# Mutational analysis of a minibinder against an AbiEi antitoxin domain protein

The surface covered by the binder lay on an AbiEi antitoxin C-terminal domain-containing protein from Actinomycetes. It comprised a helix near the target's N terminus, the neighbouring strands and adjoining loops, and it combined hydrophobic side chains with arginines and an accessible stretch of backbone. All structures and binding effects described here were computed rather than measured.

Target sequence: METAGLAIATARHGVRQAILMGVGAARFLGAFPRAIGNTVIAVPAAGRHPVSVRAGTIHFAARDLDRMDAALETTELGHGLVTTPAQTLFDLLMRPAQGGEPEVAREAADNLLAQVDPGEFDGLMSSASRLNQSVRRAARVLAGAR

Starting minibinder, 75 residues: SKTLVLDIEELAKLGTPEFFSDLYDLLVKPEEFFKDKKTFEKNMKKMLSHAKNKKDKKIAEKLLKEAFKSYMAAQ

Backbone model:
């Protein structure tokens, strides 16, 4: 589901104009072992309604893509951008309900902690205009794990 | 806010980047892609021209025709 959504959006917008994020990125990164019915794709322009198909729903999030930490990944369907573990964790903690899977987001966030470089996460915190308690808590956990 | 009876994972395995771009347009504006039988057949023919091979083209044609039938029945 997540790789199909990324491949479709990447082909339409261009390789640097779509980024897999949120719970779908967490699953791609191995932080959630089960299939997810919701996929979130970051795009530069707002105004896209969610797309529902047999396997689930694709959500589009308007983001400043230049400010997101993402890596070019190879999938069975081609190349596409996926948020780094630090960016994925940050996004899940800031907006756990984005994409309609808040319980998945919580479990995936817990599992991502082992993959996240504390320095990269601190960099995302420093660049954000607003933070919440969940992000601050995760930063303390990451700092304590050193 | 309409659920398409469409297996996008199966379709995504069958095509090229051009096929994926047309699939995106279908997903975002199904009312335009599936406007009527004549429009659907034109749009499907264009999309299928980007399929990787003849076998995949036939599978994609079946999936798209099933989606069209289901979409029109729900209207």

In the starting model, the binder's N-terminal loop ran alongside target Ser52 to Arg54, and its first helix met target Met1, Ala4, Ile8 and Val53. Its second helix lay across the target helix, from Ala7 to His13, and reached target Arg48, Val51 and Phe60. Each variant was made from, and compared with, the best design so far, termed the reference.

## The N-terminal segment and positions outside the interface

The combination of L6W and A12S was predicted to impair binding to the target. Binder Leu6 had formed a backbone hydrogen bond with target Arg54, and binder Ala12, in the first helix, had rested against target Ala4. The variant could not be placed reliably on the target. Either the bulky indole or the added hydroxyl might have been responsible, and neither mutation was kept.

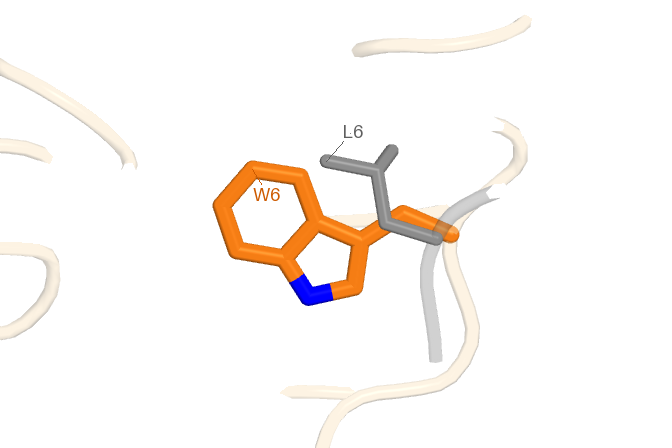
The L6W site, with the old side chain in gray and the new in orange; target residues, blue in other close-ups, were too distant to be drawn. In every panel, a dashed line is a polar contact in that particular model; the text counts only contacts that most of the models share.

When binding was assessed for K57Q, the variant was predicted to bind about as strongly as the reference. Neither lysine nor glutamine at this position in the binder's fifth helix made a persistent target contact, which suggested that the charge mattered little to recognition. The reference was unchanged.

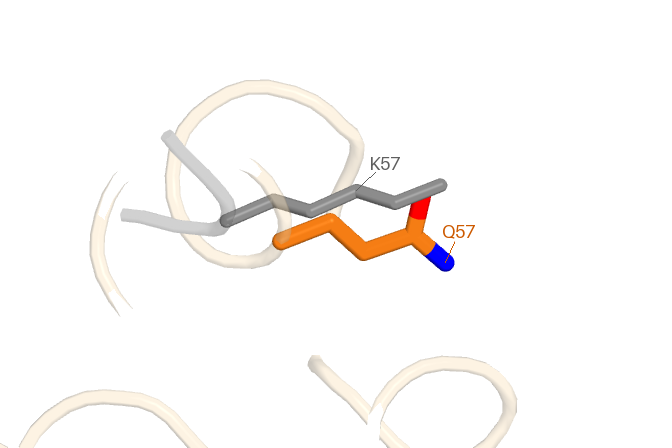
The K57Q site, with no target residue near enough to be drawn.

In the L4T variant, predicted recognition of the target was poorer. The main chain of binder Leu4 had hydrogen-bonded to that of target Ser52 and Arg54, whereas threonine gave no dependable bound arrangement. Threonine offers the same backbone groups, so its short, β-branched side chain may have acted indirectly, through the shape of the loop. Leucine was retained.

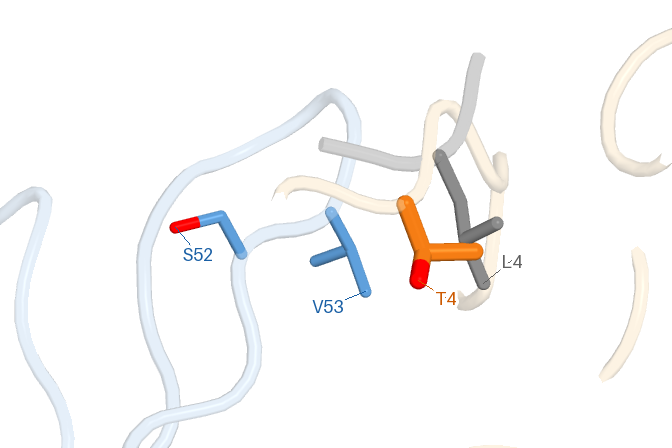
The L4T mutation beside target Ser52 and Val53.

For D36N, the finding was that computed binding held steady. This binder loop position had no lasting contact with the target as either aspartate or asparagine, consistent with the indifference to its charge. The mutation was not carried forward.

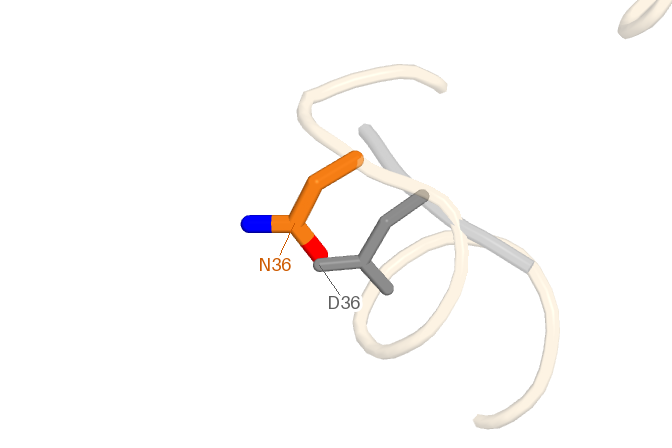
The D36N site, with no target residue within drawing range.

## The second helix and the adjacent strand contacts

What Y24K did to predicted binding was to reduce it greatly. Binder Tyr24, in the second helix, had nestled among target Ile8, Ala9, Arg12, His13 and Phe60 and hydrogen-bonded to His13 and Arg48. With lysine, no credible complex emerged. The loss of the ring and hydroxyl probably removed both packing and polar interactions, and a positive charge near the target's arginines may have added repulsion.

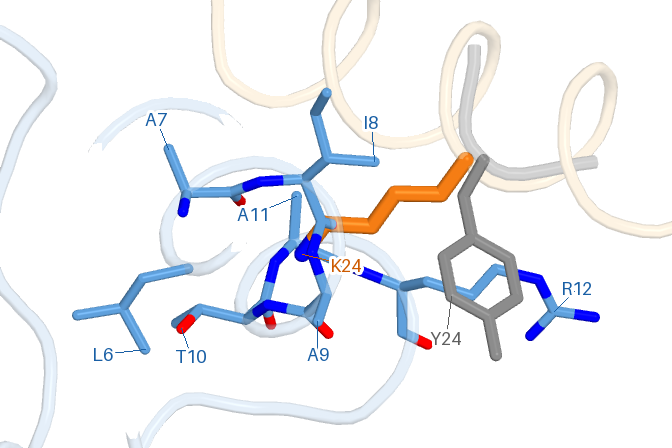
The Y24K variant laid onto the reference pose, with target residues Leu6 through Arg12.

Predicted affinity for the Y24V variant went down. It too lacked a well-defined position on the target, although the penalty was smaller than with lysine. Valine is hydrophobic and uncharged, but it has neither the reach of tyrosine nor a hydroxyl to offer target His13 and Arg48. Hydrophobicity alone therefore appeared insufficient, and binder Tyr24 stayed.

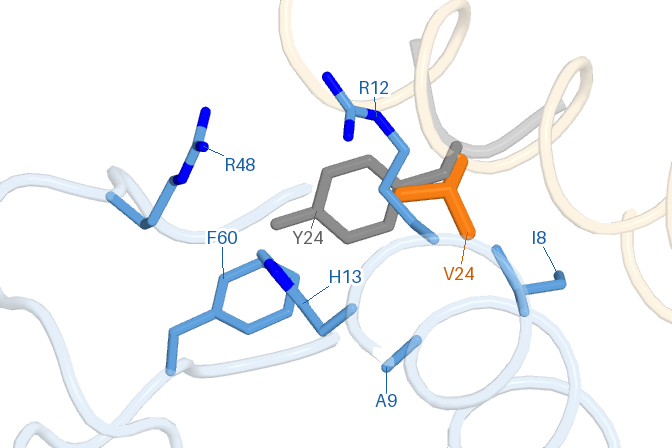
The Y24V variant laid onto the reference pose, among target Ile8, Ala9, Arg12, His13, Arg48 and Phe60.

The modelled effect of T3E on target binding was roughly neutral. Glutamate lay against target Ser52 and Val53, as threonine had at this position in the binder's N-terminal loop. The contact thus seemed to tolerate a longer, charged side chain without profiting from it, and threonine remained in the reference.

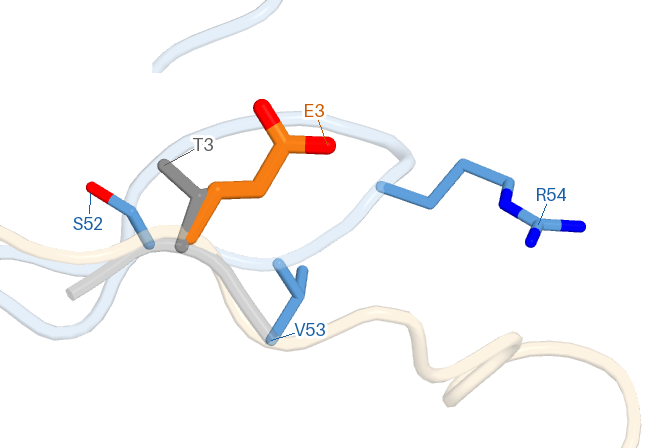
The T3E mutation alongside target Ser52, Val53 and Arg54.

Assessed against the target, the L27D variant was predicted to bind far less strongly than the reference. Binder Leu27, in the second helix, had covered target Ile8 and Val51, and the aspartate variant found no reliable placement. A carboxylate is costly to remove from water, and these nonpolar neighbours could offer it no compensating interaction, which probably explained the loss. The mutation was discarded.

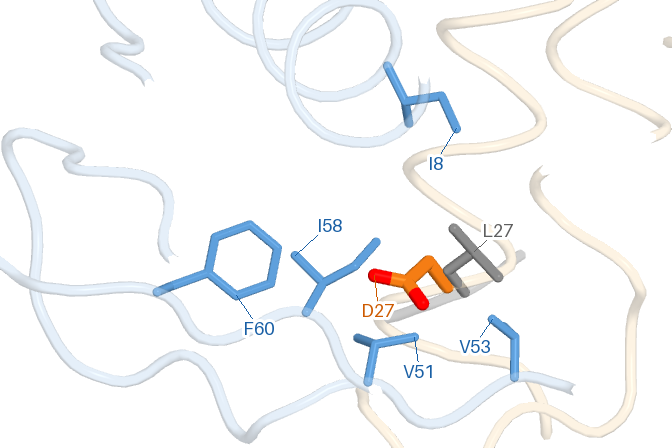
The L27D variant superimposed on the reference pose, near target Ile8, Val51, Val53, Ile58 and Phe60.

## The backbone-paired loop

In the L6D variant, recognition of the target was computed to be poorer. The backbone hydrogen bond from binder position 6 to target Arg54 could no longer be assigned, because the complex as a whole was uncertain. Any attraction between aspartate and that arginine apparently failed to make up for the loss of leucine, which was kept.

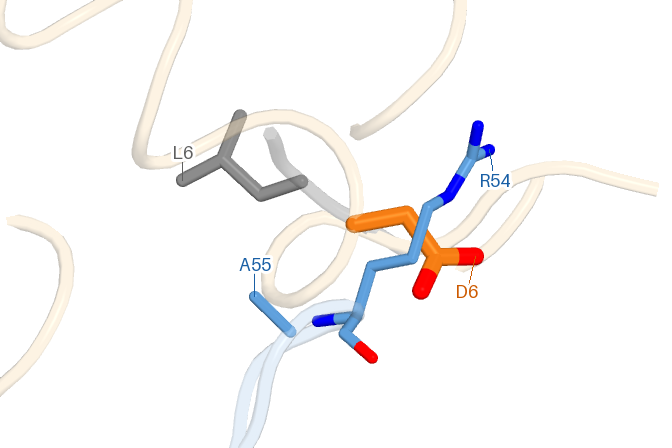
The L6D variant laid onto the reference pose, beside target Arg54 and Ala55.

The result for L4H was that predicted binding held about steady. Binder His4 preserved the backbone hydrogen bond to target Arg54 but not that to Ser52. Binder Thr3 also lost contact with target Ser52 and Val53, while binder Ile8 exchanged target Met1 for Ala4. Histidine, like leucine and unlike threonine, is unbranched at the β carbon, so shape may have mattered more here than hydrophobicity. The variant was not adopted.

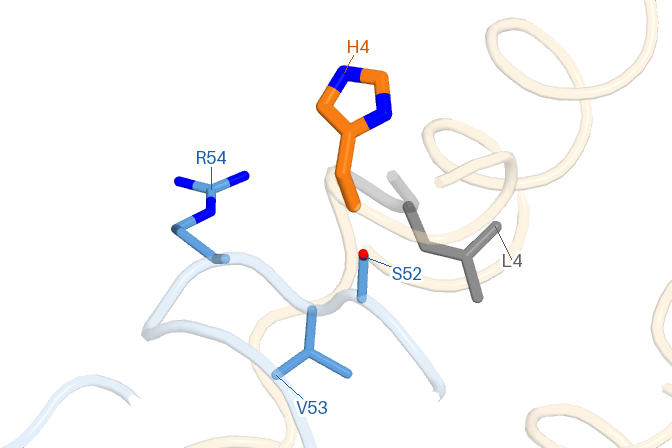
The L4H mutation next to target Ser52, Val53 and Arg54.

What L6Q did to modelled binding, relative to the reference, was to reduce it. In place of the backbone pairing between binder Leu6 and target Arg54, there was no trustworthy binding geometry. Since glutamine is neutral, charge alone could not account for the sensitivity of this position, and the reference stood.

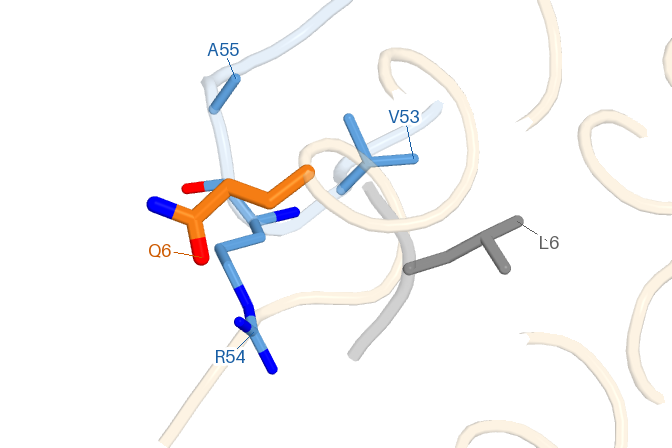
The L6Q variant superimposed on the reference pose, with target Val53, Arg54 and Ala55.

Predicted affinity for the L6R variant fell sharply. Again the binder could not be positioned with confidence, and repulsion from target Arg54, its former backbone partner, may have deepened the loss. Acidic, neutral polar and basic replacements had all fared worse than leucine. One inference was that its nonpolar side chain helped organise the loop, although the backbone contact did not itself explain the preference. Binder Leu6 was retained.

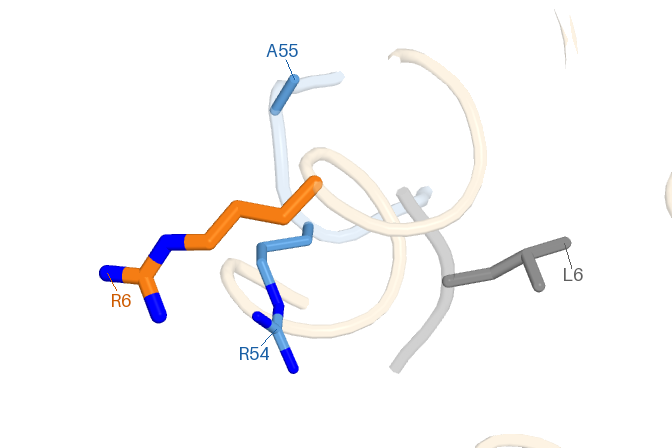
The L6R variant laid onto the reference pose, beside target Arg54 and Ala55.

## Contacts along the target helix

For I8T, the prediction was impaired binding to the target. Binder Ile8, in the first helix, had sat against target Met1, Ile8 and Val53, whereas the threonine variant had no well-supported bound state. Threonine both shortened the side chain and brought a hydroxyl into nonpolar surroundings, either of which could have been unfavourable. The mutation was dropped.

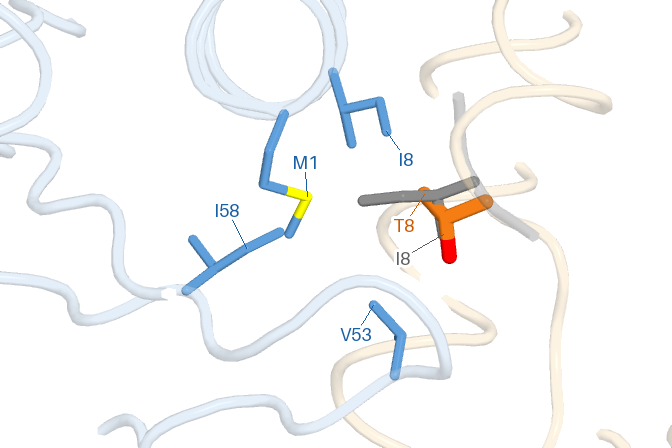
The binder's I8T mutation among target Met1, Ile8, Val53 and Ile58.

When F20A was assessed, the variant was predicted to bind far more strongly than the reference. Binder Phe20, in the second helix, had pressed against target Ala7, Ile8 and Ala11, while alanine only grazed Ile8 and Ala11. Elsewhere, binder Ile8 gained contact with target Ala4, and binder Lys13 with target Leu77. The ring may have propped the surfaces apart, so that removing it let the first helix settle more closely. This variant became the reference.

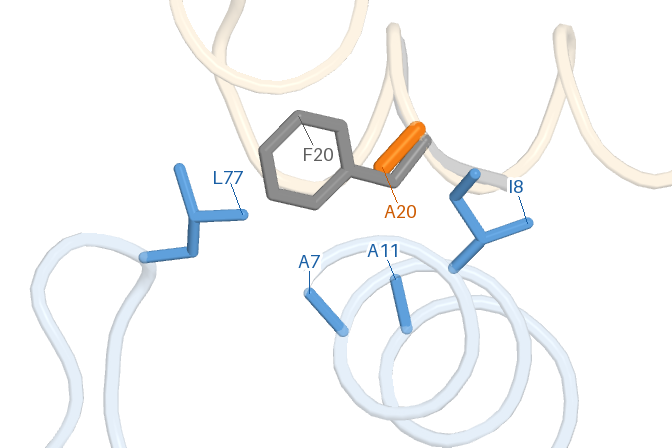
The F20A mutation with target Ala7, Ile8, Ala11 and Leu77.

In the variant combining I8V and K65R, predicted recognition of the target was better. Binder Ile8 had touched target Met1, Ala4, Ile8 and Val53, of which valine kept only Val53. Binder position 65, in the fifth helix, had no stable target contact before or after. The contacts did not explain the gain, and neither mutation could be credited separately. Valine does resemble threonine in size, hinting that polarity had hurt I8T, though the backgrounds differed. Both mutations entered the reference.

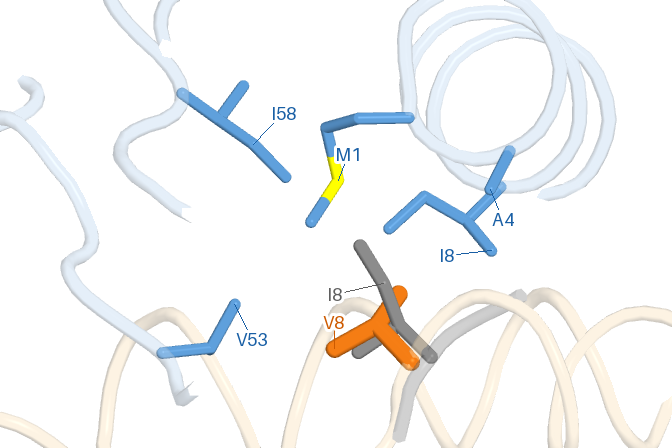
The binder's I8V mutation among target Met1, Ala4, Ile8, Val53 and Ile58.

What A20I did to expected binding was to reduce it markedly. Binder Ala20 contacted target Ile8 in the reference, and isoleucine reached Ala11 as well. Binder Leu27 gained contact with target Ile8, but binder Asp25 lost its packing against target Arg12. Together with the phenylalanine result, this suggested that bulk at position 20 disturbed the seating of the second helix even while adding local contact. Alanine was kept.

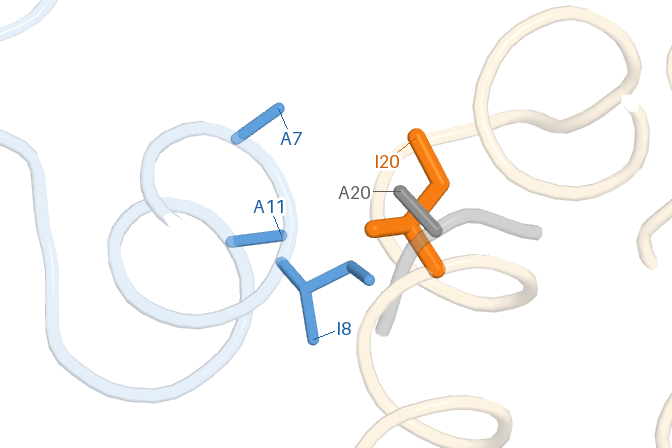
The A20I mutation facing target Ala7, Ile8 and Ala11.

## The second helix and its adjoining loop

Predicted affinity for the K29Q variant went up. Neither lysine nor glutamine at this binder loop position engaged the target consistently, so direct contacts offered no explanation. Removing a positive charge in the vicinity of target Arg48 might have eased longer-range repulsion. The mutation was carried into the reference.

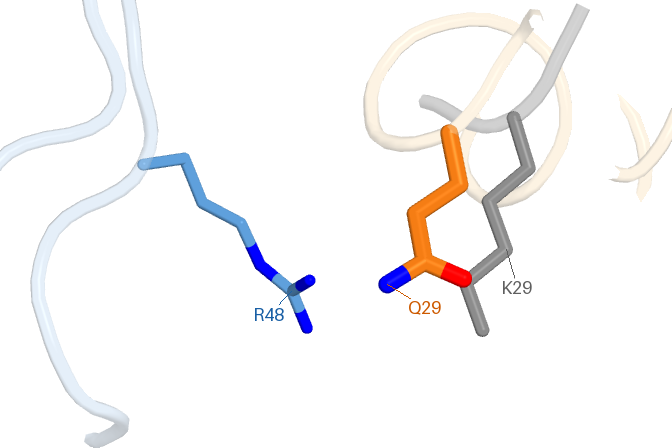
The K29Q mutation with target Arg48.

The computed effect of V28T on target binding was an impairment. Threonine, like valine at this position in the binder's second helix, lay against target Arg48 and Phe60, but binder Ala12 lost contact with target Ala4. Exchanging a methyl for a hydroxyl largely preserves shape, so greater polarity beside the aromatic ring was a plausible cause. Valine was retained.

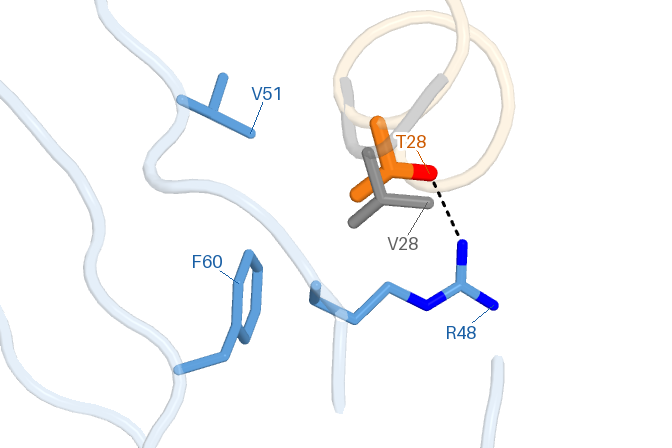
The V28T mutation near target Arg48, Val51 and Phe60.

## The interface as a whole

The best design carried I8V, F20A, K29Q and K65R. It was predicted to bind far better than the starting design, and its interface was modelled with confidence.

Final sequence: SKTLVLDVEELAKLGTPEFASDLYDLLVQPEEFFKDKKTFEKNMKKMLSHAKNKKDKKIAEKLLREAFKSYMAAQ

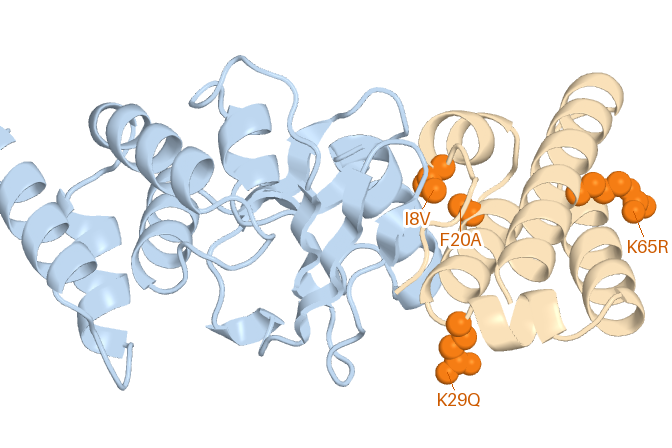
The final complex, with the target in pale blue, the binder in pale orange and the side chains that differ from the start as orange spheres.

The predictions favoured a second helix that presented tyrosine at position 24 to the patch formed by target Ile8, Ala9, Arg12, His13 and Phe60, with a hydrogen bond to His13. They also favoured nonpolar residues nearby, with binder Leu27 against target Val51 and binder Val28 against target Arg48 and Phe60. At binder position 20, facing target Ile8, a small alanine was strongly preferred. The salt bridge from binder Asp25 to target Arg12 and the hydrogen bond from binder Glu9 to the backbone of target Met1 were present in both the starting and final models, but were not tested.

In the binder's N-terminal segment, the favoured arrangement paired the backbone of position 4 with target Ser52 and Arg54 and placed an aliphatic residue at position 8 against target Val53. Leucine or histidine served at position 4, and leucine was preferred at position 6, although it had no persistent target contact in the final model. Outside the contact surface, glutamine was preferred to lysine at position 29. The predictions argued against bulk at binder position 20, lysine or valine at 24, aspartate at 27, polar or charged residues at 6, and threonine at 4, 8 or 28.